Designing a minibinder for a Paenibacillus CYTH domain-containing protein

The binder covers a patch of a CYTH domain-containing protein from Paenibacillus where several strands lie beside a helix. Leucine, methionine and phenylalanine give this surface a hydrophobic character, with charged side chains nearby.

Target sequence: MAQEIERKYLLTGYPDNLNITRTQEIDQTYLASTESESLRVRRLLSNGEESFTMTHKAGRGISRDETEFQIGADMYEQLTERLQVTPLKKTRHKVLIDGRTYDMDIYHNTVQQGLMTIEIEFDSEDEFRAYQAPDWFGEDVTEQEKYLNSRLWQDIQSH

The starting binder has 63 residues and three helices: MTFQEQLYEIMLEMEKEKVEKLLKHYKRMYKVLEKTGSDKEGRYFLKRFIKAMEKALEEKDKQ

The two are predicted to dock like this:
Amino acid sequence: MAQEIERKYLLTGYPDNLNITRTQEIDQTYLASTESESLRVRRLLSNGEESFTMTHKAGRGISRDETEFQIGADMYEQLTERLQVTPLKKTRHKVLIDGRTYDMDIYHNTVQQGLMTIEIEFDSEDEFRAYQAPDWFGEDVTEQEKYLNSRLWQDIQSH
Amino acid sequence: MTFQEQLYEIMLEMEKEKVEKLLKHYKRMYKVLEKTGSDKEGRYFLKRFIKAMEKALEEKDKQ
């Protein structure tokens, strides 16, 4: 079990010289979701290698409990093929800025076209509260539920 | 719809044989976590997930 404390910002662009340290292609499907819990499966492609995970998140507010399991391709296919749902598709760049790693997500099939976000994780609530984003980050959407990945995925199914 | 009901509905939609395979896998994982005493929240989730699978298999057996 791990705690997540993070902020999320919208992006409309980014500097040309960002230090991208890793890139992942991600397909993400939610199996169950409420206001306080979610269960999702992911297919990740990184450095030519596929991996598959199942992630449970629980809790509300700025800190959540996360439990993640590795699963096989066969299990992923069994969980996703019969549901006849569309996965949320995004490219994730791990970006190093001033010694800190960020997740910059470029969404490919959200209802809102051209959606990009950047996320940063903190070790404590004090660090979270004290954080000041670079000027080129856009709106802080950390507490806006419509930008939760589970909600973005749900919107795809309803459109 | 509650989280538990959503878990049940997903398992009910899957083929019986695939639910049986999934159930076997997560029961084994639950036993490993229980033996080590780790991940109380994850174990609680797995218990609920297993319960949803068992309920779905019971329903499939009636049909």

Its first helix rests on target strand residues including L31, A32 and L39. The second meets D74, M75 and Q78 of the target helix, and the third covers target M54, H56 and F69. All structures and binding effects here are computed, not measured. Each variant is made from the working design, the best so far, and compared with it.

1. Binder L46, in the third helix, lies against target F69. What does L46Y do? Result: Predicted binding is about the same, so L46 stays. The tyrosine only grazes target T67 and F69, and binder F45 loses its contact with F69, so the larger ring seems to add no useful packing.

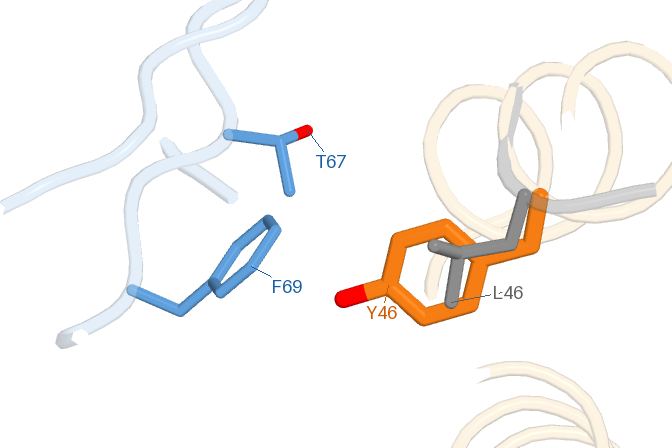
L46Y beside target T67 and F69, with the old side chain in gray, the new one in orange and target residues in blue. In every panel, a dashed line is a polar contact in that particular model; the text goes by what most predictions agree on, which may be fewer bonds.

2. Binder M1 brushes target T34, while K21 in the second helix forms a salt bridge with target D74. How do M1P and K21R fare together? Result: The pair is computed to be neutral and is set aside. Proline makes no lasting contact and arginine only skims D74, which suggests that this salt bridge contributes little.

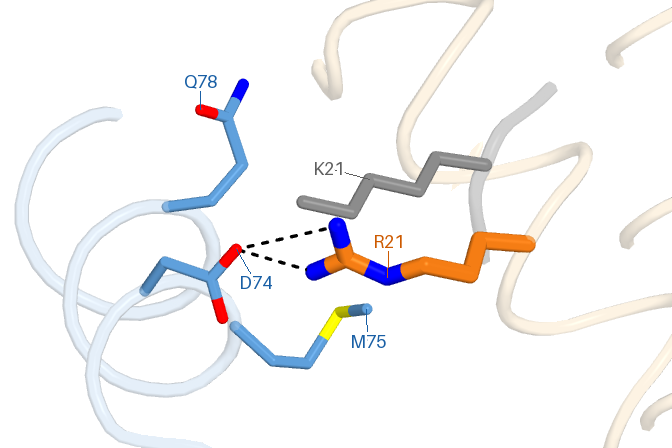
K21R with target D74, M75 and Q78.

3. Binder E15, in the loop after the first helix, has no consistent partner on the target. Does reversing its charge with E15R matter? Result: Binding is expected to be essentially unchanged, and E15 remains. Arginine finds no partner either, which probably explains the indifference.

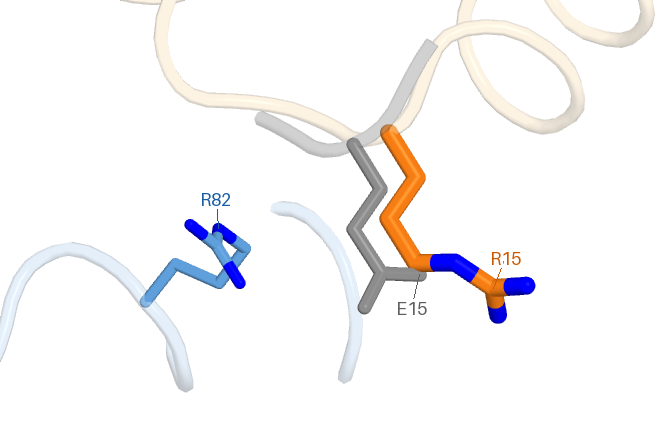
E15R with target R82.

4. In the same loop, binder M14 rests on target Q78 and L79. What follows from M14R? Result: No real change in binding is predicted, and the mutation is dropped. Arginine hydrogen-bonds to the backbone of those residues, while binder K18 loses contact with Q78. The gains and losses may cancel.

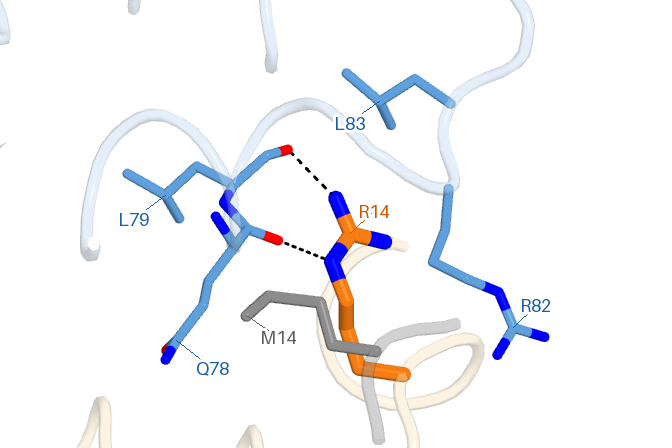
M14R with target Q78, L79, R82 and L83.

5. Binder F49, in the third helix, presses against target M54. What is the effect of F49L? Result: The variant is expected to bind about as well, and F49 stays. Leucine hardly reaches M54, so a smaller hydrophobic side chain appears tolerable here.

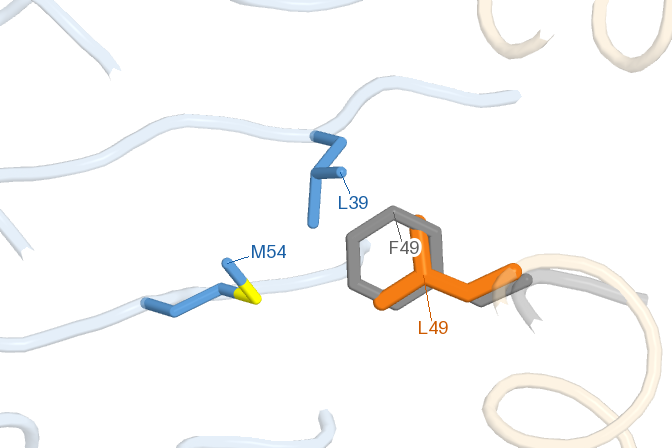
F49L with target L39 and M54.

6. Binder Y26, in the second helix, also contacts target M54. What happens when Y26F removes its hydroxyl? Result: The mutation is predicted to improve binding greatly, and this variant becomes the working design. F26 keeps M54 and adds target M75, although binder K18 and E41 lose contact with target Q78 and M1, respectively. A plain ring probably suits these methionines because it avoids the cost of stripping water from a hydroxyl.

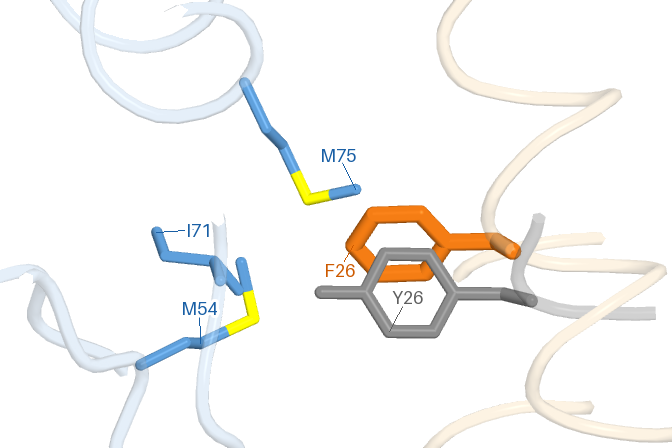
Y26F with target M54, I71 and M75.

7. In the working design, binder E15 now forms a salt bridge with target R82, and F49 touches target L39 and M54. What do E15I and F49W do together? Result: The variant is expected to be a much weaker binder and is discarded. The binder shifts, I15 has no lasting contact, and W49 keeps L39 but loses M54. The lost charge pair, the bulk of tryptophan or both could be responsible.

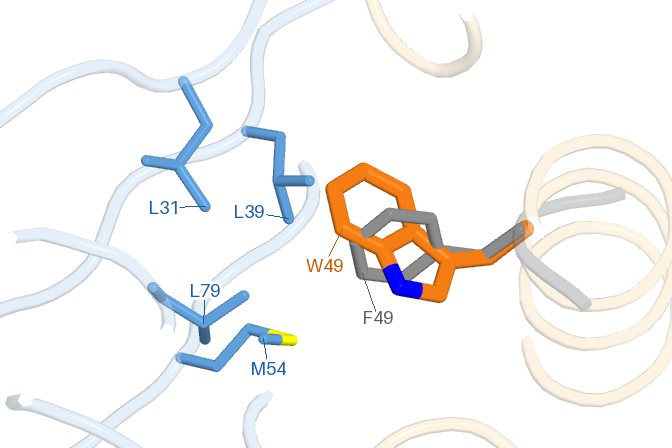
F49W with target L31, L39, M54 and L79.

8. Binder Q6, in the first helix, touches target A32 and hydrogen-bonds to the backbone of target S33. What if Q6R is combined with F49Y, at the position facing target L39 and M54? Result: The combination is computed to be highly unfavorable and is not kept. The binder sits differently, with R6 against target M75 and salt-bridged to D74, and Y49 on M54. This variant alone cannot apportion the blame.

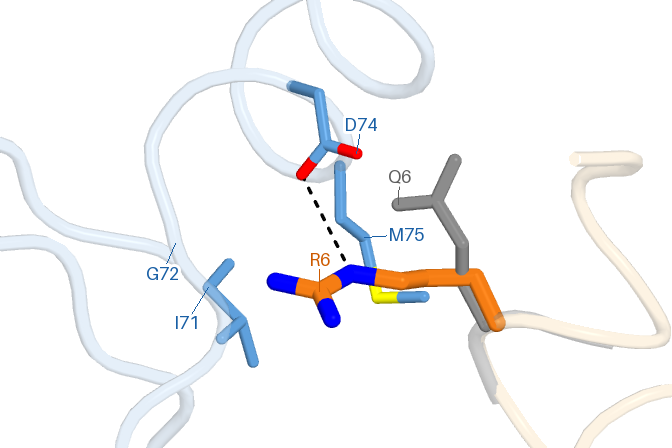
Q6R with target I71, G72, D74 and M75, the earlier binder superimposed on the variant's pose.

9. Binder F45, in the third helix, nestles among target L39, H56 and F69. How does F45L compare? Result: It is predicted to impair binding severely, so F45 stays. The binder adopts another placement, with L45 against target L31, L79 and L83. Leucine may be too small to span the strand residues that the ring covers.

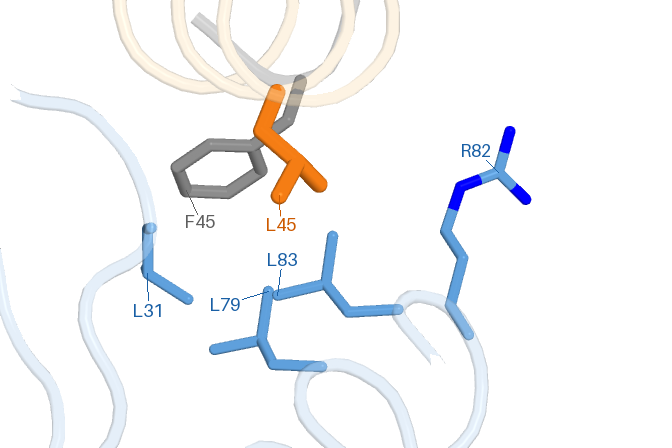
F45L with target L31, L79, R82 and L83, the earlier binder superimposed on the variant's pose.

10. Binder F3, in the first helix, spreads over target A32, E37, S38, L39 and H56, while L33 in the second helix grazes target F69. What comes of F3I with L33Q? Result: A far weaker binder is expected, and neither mutation is retained. I3 misses L39 and H56, while Q33 still grazes F69. Binder L7 gains target A32, but binder E41 approaches the like-charged target E37. Losing the broad ring is a plausible cause, though its effect is not isolated.

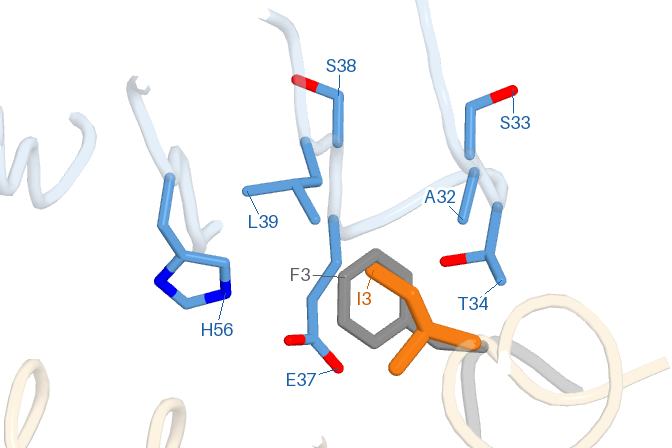
F3I with target A32, E37, S38, L39 and H56.

11. Binder E13, at the end of the first helix, makes no steady contact with the target. What does E13F bring? Result: The mutation is computed to be unfavorable and is left behind. F13 lies against target R82, and binder M14 and K18 gain target L79 and Q78, respectively. These added contacts do not explain the decline.

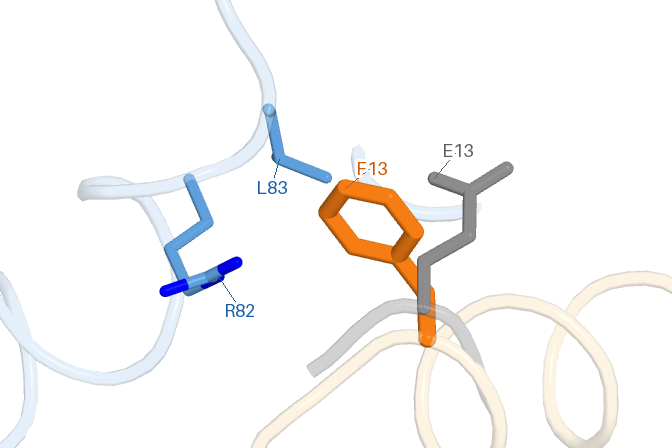
E13F with target R82 and L83.

12. Binder L7, in the first helix, lightly touches target A32 and L39, and F49 sits on target L39 and M54. How does L7Q fare alongside F49Y? Result: The pair is predicted to impair binding greatly, and the working design stands. The binder cannot be placed reliably, so no new contacts can be read. Both mutations bring polar groups toward a hydrophobic surface, which may be costly.

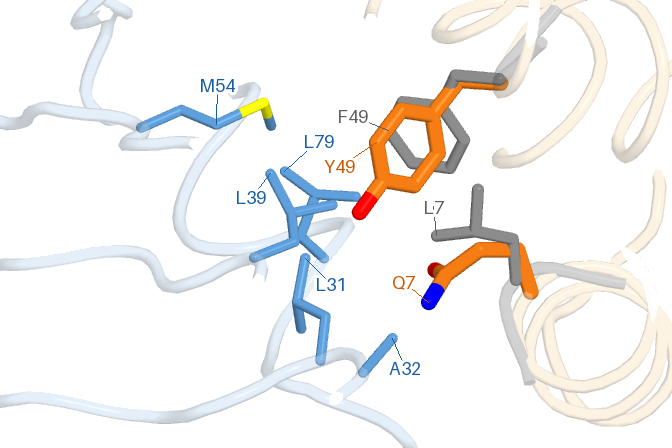
L7Q and F49Y with target L31, A32, L39, M54 and L79, the variant superimposed on the earlier design's pose.

13. What if F45Y adds a hydroxyl to the binder ring that covers target L39, H56 and F69? Result: This variant is expected to be a weaker binder and is not adopted. In a different binding arrangement, Y45 meets target L79, R82 and L83 and hydrogen-bonds to R82. Taken with F45L, this suggests that the original site prefers a side chain both aromatic and nonpolar.

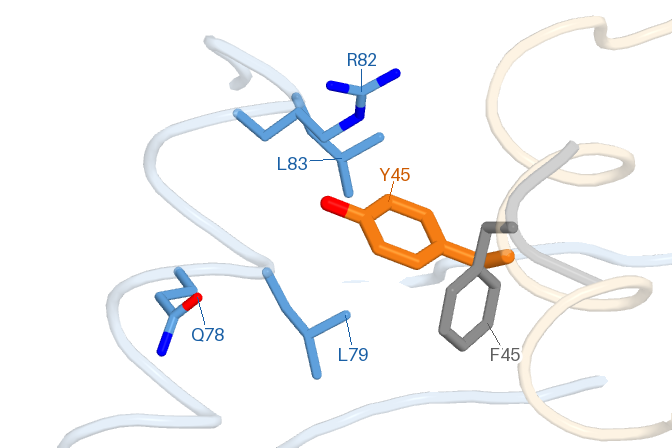
F45Y with target Q78, L79, R82 and L83, the earlier binder superimposed on the variant's pose.

14. What does F49Y do by itself, where the binder meets target L39 and M54? Result: It is computed to be strongly unfavorable, so F49 remains. The binder is repositioned, and Y49 retains only M54. Since leucine is tolerated in the starting design, the hydroxyl's polarity or extra length is the likely problem. This mutation could by itself account for variants 8 and 12.

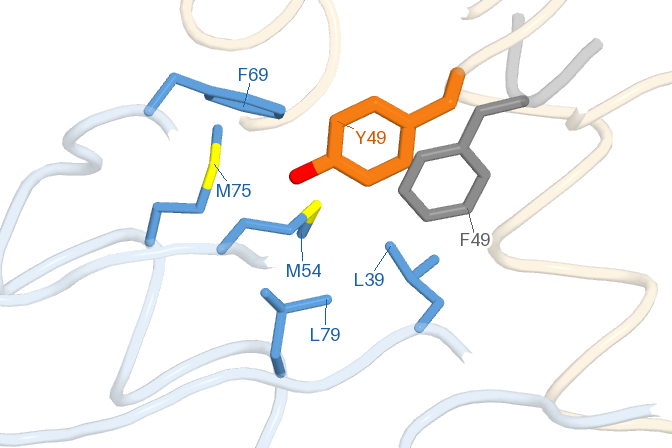
F49Y with target L39, M54, F69, M75 and L79.

15. Binder I10, in the first helix, leans on target L31. What is the effect of I10G? Result: Weaker binding is predicted, and I10 is retained. Glycine makes no lasting contact, and the binder docks differently. Removing the side chain probably costs hydrophobic packing and may also loosen the helix.

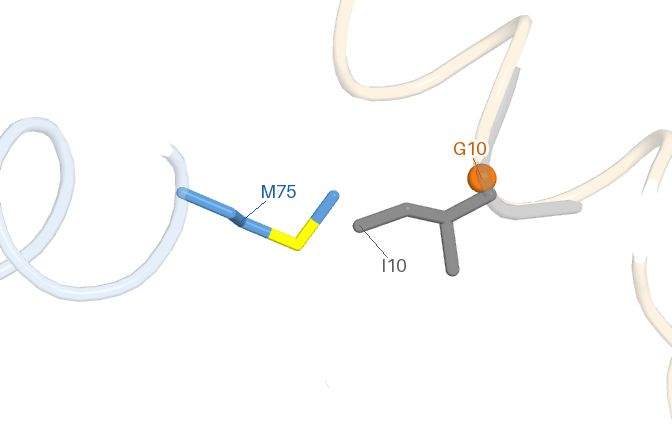
I10G with target M75, the earlier binder superimposed on the variant's pose.

16. Binder D39, in the loop before the third helix, contacts target M1. How does D39Y fare? Result: The variant is expected to be a much stronger binder and becomes the working design. Y39 only brushes target M1 and T67, while binder F3 gains target T34 and binder K18 regains target Q78. The tyrosine's own contacts do not explain so large an effect.

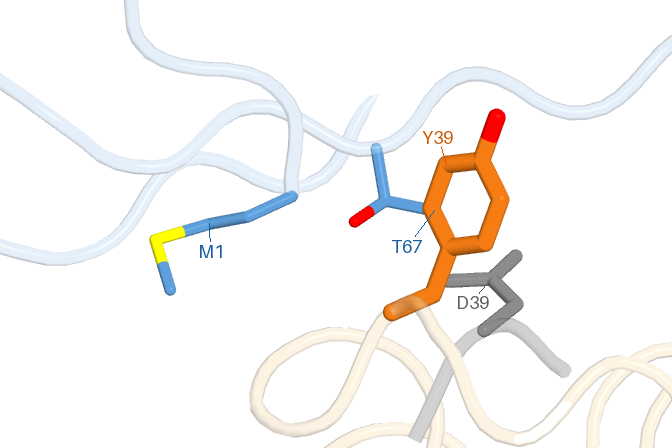
D39Y with target M1 and T67.

17. Binder E41, early in the third helix, lies against target D65, which is also negative. What does E41P do? Result: It is predicted to impair binding sharply, and E41 stays. The binder shifts, P41 touches target L83, and binder F3 loses target T34. Proline may disturb the local backbone enough to outweigh any relief from repulsion.

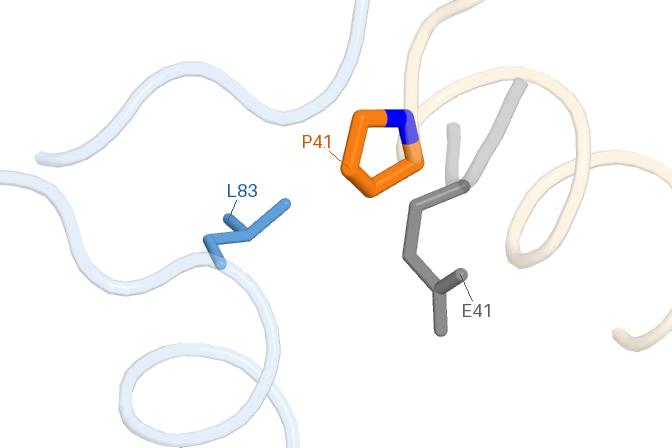
E41P with target L83, the earlier binder superimposed on the variant's pose.

18. Binder loop residue M14 now touches target Q78 and R82, while K18 in the second helix touches Q78 and forms a salt bridge with target E81. What happens with M14F and K18F together? Result: The pair is computed to be favorable and joins the working design. F14 covers target L79, R82 and L83, and F18 covers M75, Q78 and L79. Binder H25 gains a hydrogen bond to the backbone of target Q70, F26 trades target M75 for F69, and Y39 reaches target A2. Covering the hydrophobic face of the target helix probably outweighs the lost salt bridge, though neither mutation can be credited alone.

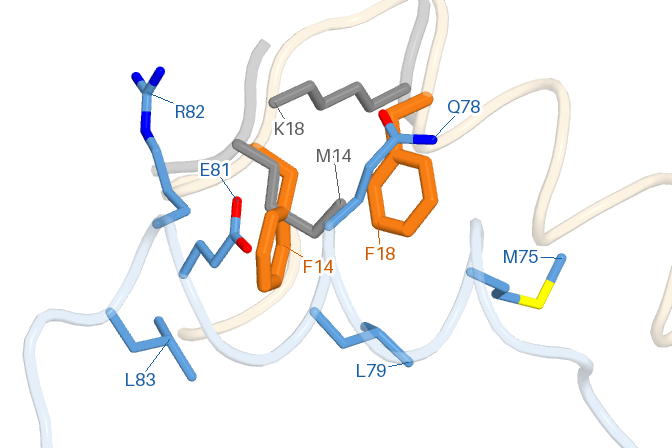
M14F and K18F with target M75, Q78, L79, E81, R82 and L83.

The best design overall carries M14F, K18F, Y26F and D39Y. Its interface is modelled with confidence, and it is expected to be a far stronger binder than the starting design.

Final sequence: MTFQEQLYEIMLEFEKEFVEKLLKHFKRMYKVLEKTGSYKEGRYFLKRFIKAMEKALEEKDKQ

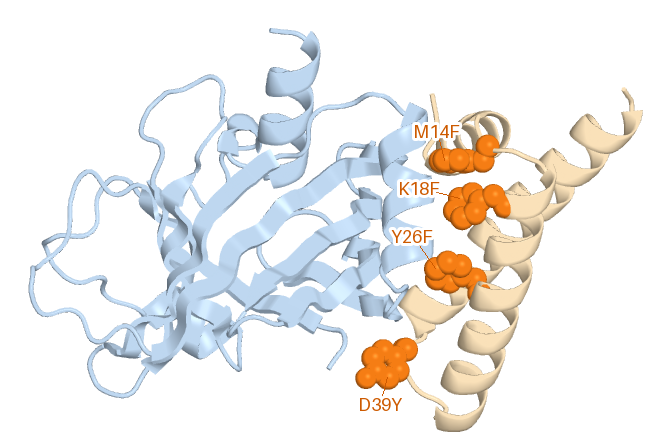
The whole final complex, with the target in pale blue, the binder in pale orange and side chains that differ from the start as orange spheres.

For this target, the predictions favor nonpolar rings across both the strands and the helix. Binder F26 suits target M54 and its neighbors, and F45 suits target L39, H56 and F69. Binder position 49 favors a nonpolar side chain, with phenylalanine retained and leucine tolerated in the starting design. F14 and F18, tested as a pair, suit the target helix from M75 to L83. In the binder's first helix, I10 is worth keeping against target L31, as F3 probably is on the strands. Tyrosine is strongly preferred to aspartate at binder position 39, for unclear reasons.

The predictions disfavor tyrosine at binder positions 26, 45 and 49, leucine at 45, glycine at 10, phenylalanine at 13 and proline at 41. Arginine at 14, 15 or 21 brings no computed gain in the variants tried, and an added contact does not by itself mean stronger predicted binding.